The target is a polysaccharide deacetylase family protein from Enterobacterales, possibly a single domain of it.

Target sequence: MKRIHLSFDDGPHPVNTLQILETLKEYNIKATFFVLGERVKNYGSIVEEIIAEGHRVGNHTYDHKDLTTLSEQEITDEIRTTEKLIAQHAPVDHIIRPPYGSRNTKVNNGACNLNCVSACF

Starting nanobody, numbered sequentially along the chain: DVQLVESGGGLVQAGGSLGLSCAASGTSSNFFRMGWYRQAPGKQREMVATSLRDGTTAYADSAKGRFTISRDNAKNTVYLQMNSLKPEDTAVYYCNYKELSRTGASESYWGQGTQVTVSS

Predicted structure:
């Protein structure tokens, strides 16, 4: 049987994410939310609601930069900073979705430096 | 059981103001999130304003600058002050309360709705 996995990027948004959560609850659907660290700083309680409703939270970097333009250290910092912010509100799931879908060896190496990344693309 | 009762709806002329309130009754007293939605005939229900547990408020673009959400946690009551009302604000307004259970599950509660009609 083929399963369909829903995911949403760029959140949490204080209106849009909440509307999505109510819709998913109405239809009893679970999803993965790839969140930006800069948004988690302001809306951590929404991350807590995402987890409470049985969804997963993934890492979408701190501020949505194209990781292929960064050094390995900068990539690690983007991911680690966001992971730390998520951990204040939710279990760390160690899944990452790069902005724009951009990947190369440097992005993969920077993510692997954290010893915690499972690819979710 | 938690029951939500909206009040304050009615008929108002364009440019006017209305204040809505929604009180929760029952055993729960520390709601995670309180907010207002509205549904116009033939349209999907949309969020208007929300008040998060930490006091943060957020507004749909259609409500920004005209509507103000506030809450009184001691009374388990949320308020929506609507100013500069327009005919397109005509809708049934619903309050929505969210809480986390002791086991971490979330519960969502909806009121029965109160009609707001804005005439030109």

All structures and binding effects described here were computed, and none were measured.

The first variant combined T57I in CDR2 with G104R in CDR3. The binder's T57 had no steady contact, and G104 only grazed the target's A52. The modelled interaction got stronger, and both mutations were kept. Neither new side chain made a steady contact, but the binder's D54 gained a hydrogen bond to the target's S45, and L100 settled against its E49. Any benefit was probably indirect.

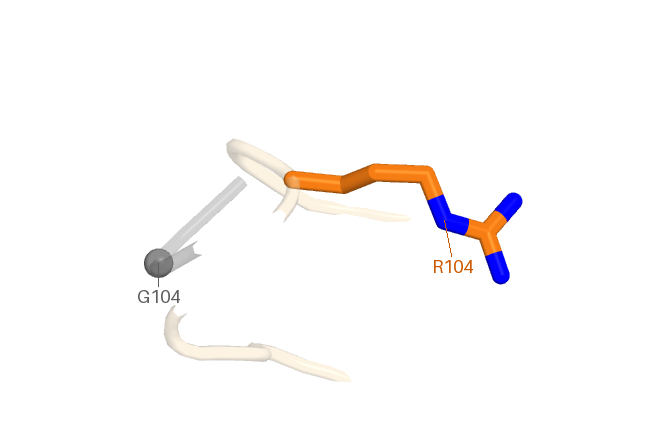
G104R, with the old binder laid onto the new pose and no target residue near enough to draw; close-ups show old side chains in gray, new ones in orange and target residues in blue. Only one of the repeated predictions is pictured each time, with dashes for its possible hydrogen bonds; the text counts only contacts that most of the models share.

Next came R53K and S108E. In the best design so far, R53 had no steady partner, while S108 hydrogen-bonded to the target's E22. This variant was predicted to bind more weakly. K53 found no partner, and E108 formed a salt bridge with the target's K25, but the binder's M47 and T50 lost their packing on the target's L18. The new ion pair may not have repaid that loss.

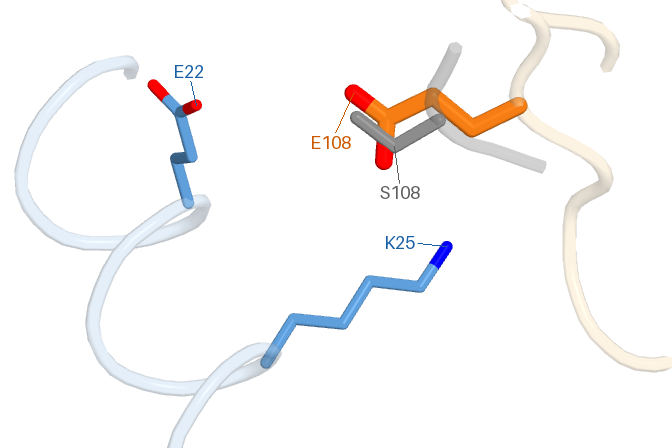
S108E with the target's E22 and K25.

S101T and S106A changed two CDR3 serines. S101 had no lasting contact, whereas S106 hydrogen-bonded to the target's K25 and E53 and rested against E53. The pair was predicted to be harmful. T101 stayed free, and A106 kept the packing and a backbone bond to K25 but lost the bond to E53. The missing hydroxyl was a plausible cause, though it was not tested alone.

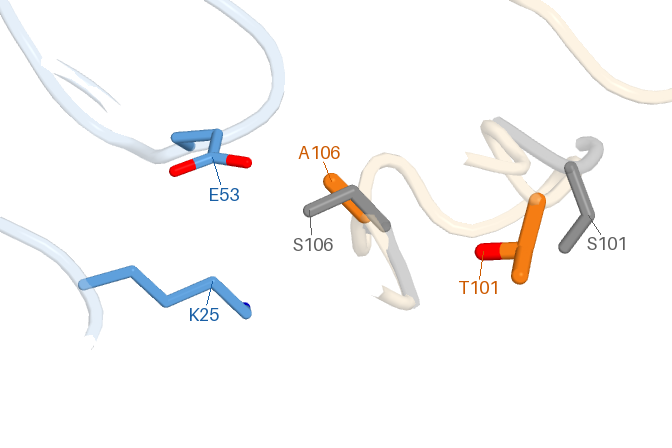
S106A and S101T with the target's K25 and E53.

F32Y in CDR1 was paired with T56V in CDR2. F32 lay against the target's S45 and E49, and T56 against its Y43. The result was inferior by the score. V56 still met Y43, but Y32 kept only E49, and the binder's S106 and S108 lost hydrogen bonds to the target's K25 and E22. Either mutation could have nudged the binder out of place.

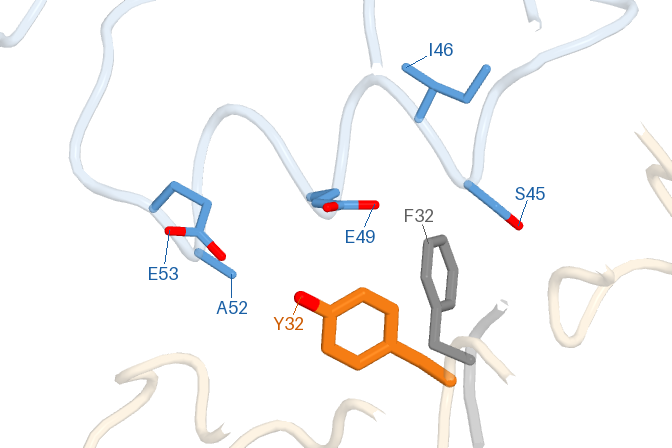
F32Y with the target's S45, I46, E49, A52 and E53.

K98H and S106D were tried together. K98 formed salt bridges with the target's E22, E49 and E53, and S106 bonded to its K25 and E53. The modelled interaction got much weaker. H98 made only hydrogen bonds, to E22 and E53, while D106 paired with K25 but brought its negative charge close to E53. Trading lysine for a mostly neutral histidine while adding an acid probably suited this acidic surface poorly.

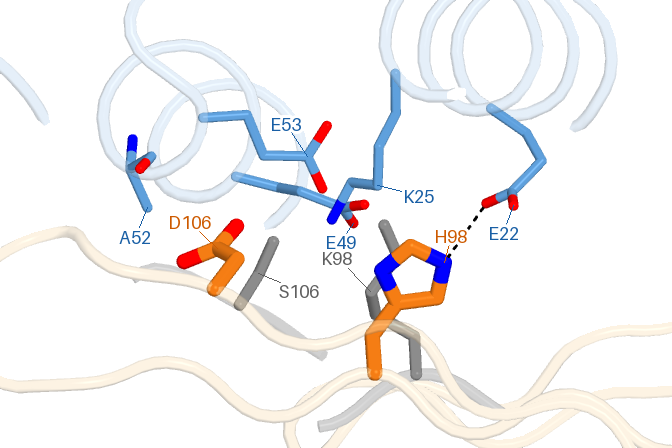
K98H and S106D with the target's E22, K25, E49, A52 and E53.

L100G removed a CDR3 side chain that rested on the target's E49 and A52. It was predicted to be harmless but no improvement, and was not kept. G100 made no steady contact, while the binder's F32 picked up the target's E48 and A52 and a few contacts elsewhere came and went. The leucine's packing seemed dispensable.

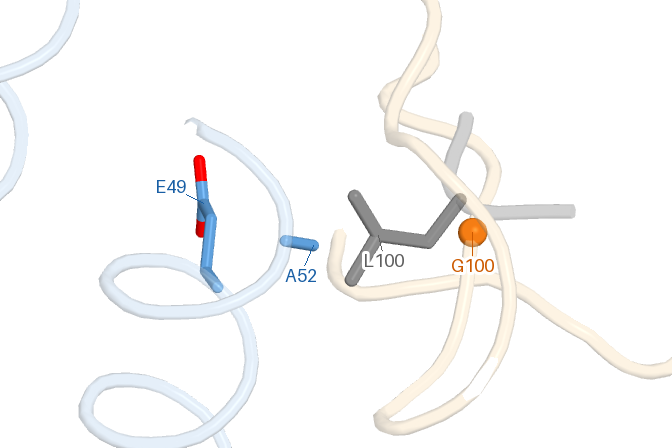
L100G with the target's E49 and A52.

R33Q and T50N altered two residues that leaned on the target's L18; R33 also formed salt bridges with its E22 and E49. The variant was predicted to bind far more weakly. The model could not place it with confidence, so no new contacts could be read. Losing a positive charge between two glutamates was a likely cost, but T50N may have contributed.

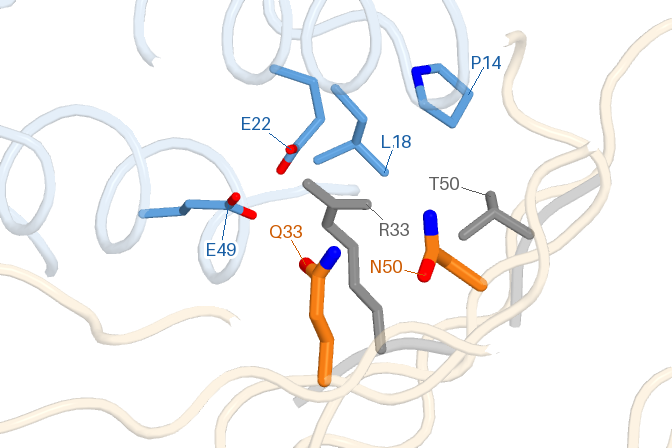
R33Q and T50N with the target's P14, L18, E22 and E49.

F32L and A58G each shrank a side chain. F32 touched the target's S45 and E49, and A58 sat on its P14. This variant was superior by the score and became the best design so far. The pose shifted, with L32 keeping both partners and G58 just brushing the target's P14 and V15. The binder's framework Y37 now packed against and hydrogen-bonded to the target's E22, and L52 reached its Y43, although M47 let go of its Q19 and T50 loosened from its L18. Less bulk at either position may have allowed a better seating.

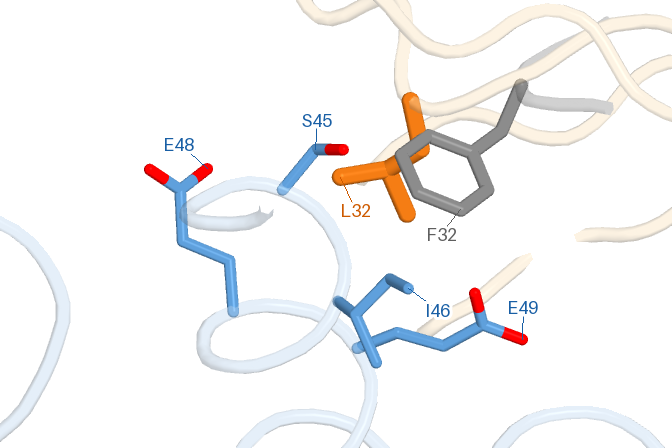
F32L with the target's S45, I46, E48 and E49.

On that new base came G58D and S106T. G58 skimmed the target's P14 and V15, and S106 bonded to and rested on its E53. The pair was predicted to be very harmful. T106 kept the serine's contacts, while D58 pressed on P14 and V15, and the binder's Y37 lost its packing on the target's E22. A carboxylate against nonpolar residues is costly to strip of water, making G58D the likelier cause.

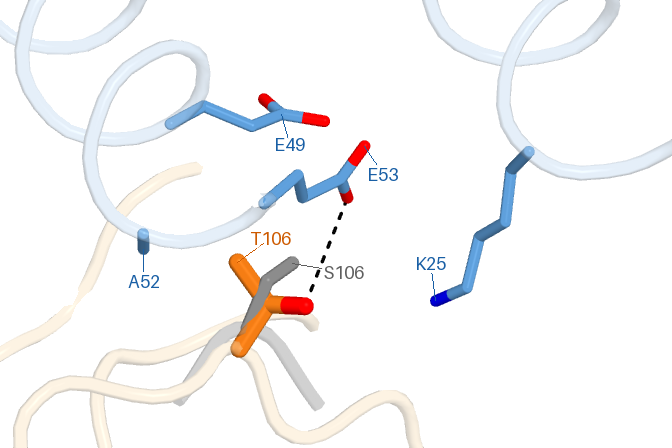
S106T with the target's K25, E49, A52 and E53.

T56F and L100R introduced larger side chains. T56 hydrogen-bonded to the backbone of the target's N42 and touched its Y43, while L100 now barely reached its E48 and A52. Predicted binding was about unchanged, and neither mutation was kept. F56 lay against N42 and Y43, R100 met A52, and the binder's D54 gained bonds to the target's backbone at G44 and S45. These gains may only have offset the lost threonine bond.

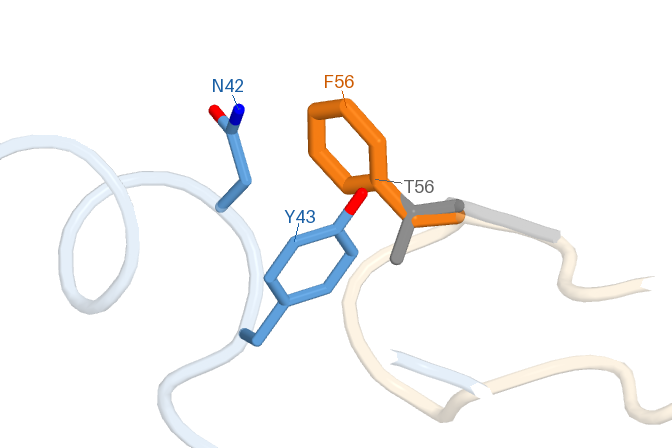
T56F with the target's N42 and Y43.

T56Q changed the same threonine alone, the one bonded to the target's N42 backbone and touching its Y43. The variant was predicted to bind more tightly, and the mutation was carried forward. Q56 gave up the hydrogen bond but packed along both residues. The binder's nearby D54 also gained packing on them and a bond to the target's G44 backbone. A long, flexible polar side chain may have helped CDR2 settle here.

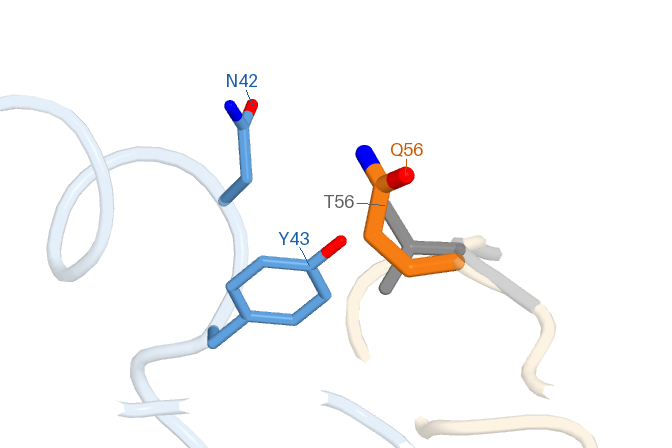
T56Q with the target's N42 and Y43.

T50K and G58L enlarged two CDR2 residues. T50 lightly touched the target's P14 and L18, and G58 its P14 and V15. The modelled interaction became far weaker. No reliable pose emerged, so contacts could not explain the result. Crowding, or a charge forced against this nonpolar patch, was plausible.

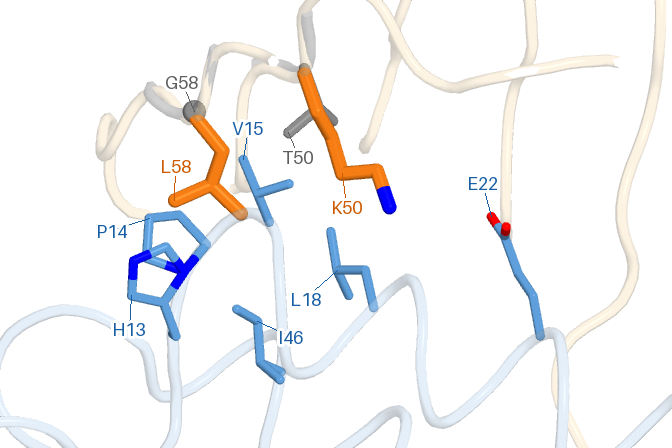
G58L and T50K, laid onto the earlier design's pose, with the target's H13, P14, V15, L18, E22 and I46.

L32F restored the original phenylalanine, alongside D54S. L32 touched the target's S45 and E49, while D54 packed on its N42, Y43 and S45 and hydrogen-bonded to G44 and S45. The variant was far inferior by the score. F32 added a contact with the target's E48, but S54 only grazed S45, and the binder's Y37 and L52 lost the target's E22 and Y43, respectively. Losing the aspartate's network probably mattered, and the returning ring may also have undone the earlier shift.

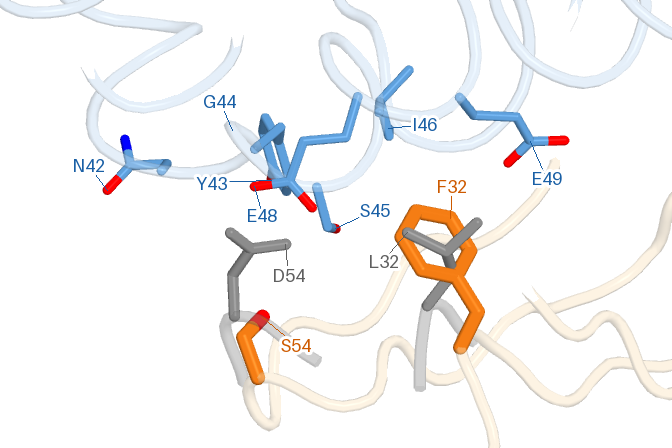
L32F and D54S with the target's N42, Y43, G44, S45, I46, E48 and E49.

T50F was combined with L100R. T50 sat at the edge of the target's P14 and L18, and L100 at the edge of its E48 and A52. Together they were predicted to be harmful. F50 found no steady contact, R100 again met A52, and the binder's M47 moved from the target's V15 toward its Q19 and E22. Since L100R had appeared in a neutral variant, the bulky ring was the stronger suspect.

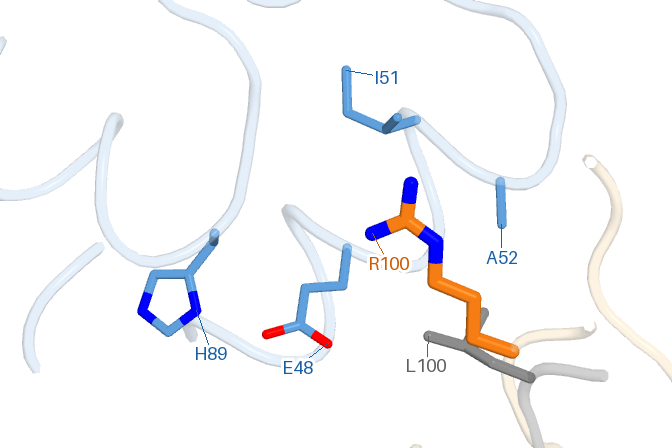
L100R with the target's E48, I51, A52 and H89.

R33E reversed a charge, and Q56N shortened a side chain. R33 lay on the target's L18 and formed a salt bridge with its E49, while Q56 packed on its N42 and Y43. Predicted binding weakened. E33 still touched L18 but placed a negative charge near E49. N56 bonded to the N42 backbone, yet the binder's D54 lost its packing on N42. Repulsion was a likely contributor, though the two effects were not separated.

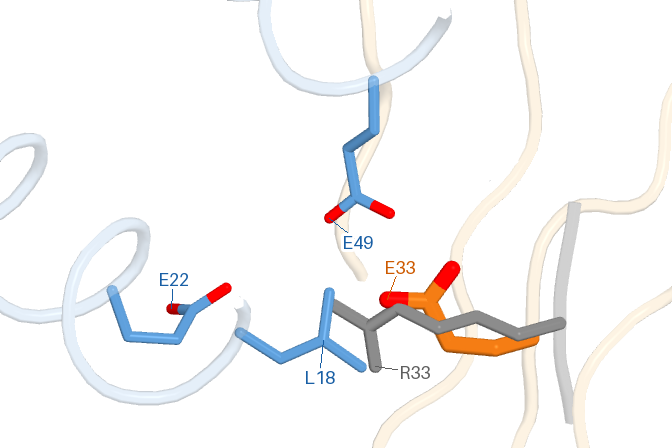
R33E with the target's L18, E22 and E49.

The best design overall was the T56Q variant, which carried F32L, T56Q, T57I, A58G and G104R. It was predicted to bind far more tightly than the start, with a confidently modelled interface.

Final sequence: DVQLVESGGGLVQAGGSLGLSCAASGTSSNFLRMGWYRQAPGKQREMVATSLRDGQIGYADSAKGRFTISRDNAKNTVYLQMNSLKPEDTAVYYCNYKELSRTRASESYWGQGTQVTVSS

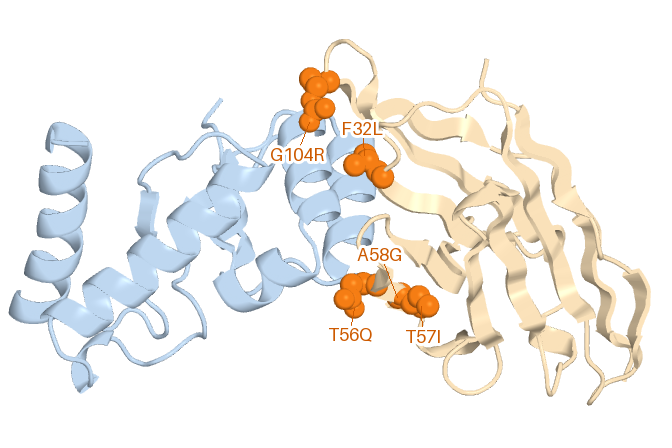
The final complex, with the target in pale blue, the binder in pale orange and the side chains that differ from the start as orange spheres.

The predictions favored positive charge facing the target's acidic helical surface. In the final model, the binder's R33 paired with E49, K98 with E49 and E53, and both R53 and R104 with E48. Hydroxyls completed this side, with the binder's Y37 bonding to E22 and S106 to E53.

Along the target's stretch from N42 to I46, the favored binder residues were aspartate at 54 for hydrogen bonds, and glutamine at 56 and leucines at 32 and 52 for packing. The target's nonpolar P14, V15 and L18 were best met by the binder's M47 and the stem of R33, with small residues at 50 and 58. Position 100 appeared tolerant.

The changes to avoid, mostly inferred from paired mutations, were removing the positive charge at binder position 33 or 98, placing acids beside the target's glutamates, shortening D54, and putting bulk or charge at 50 or 58.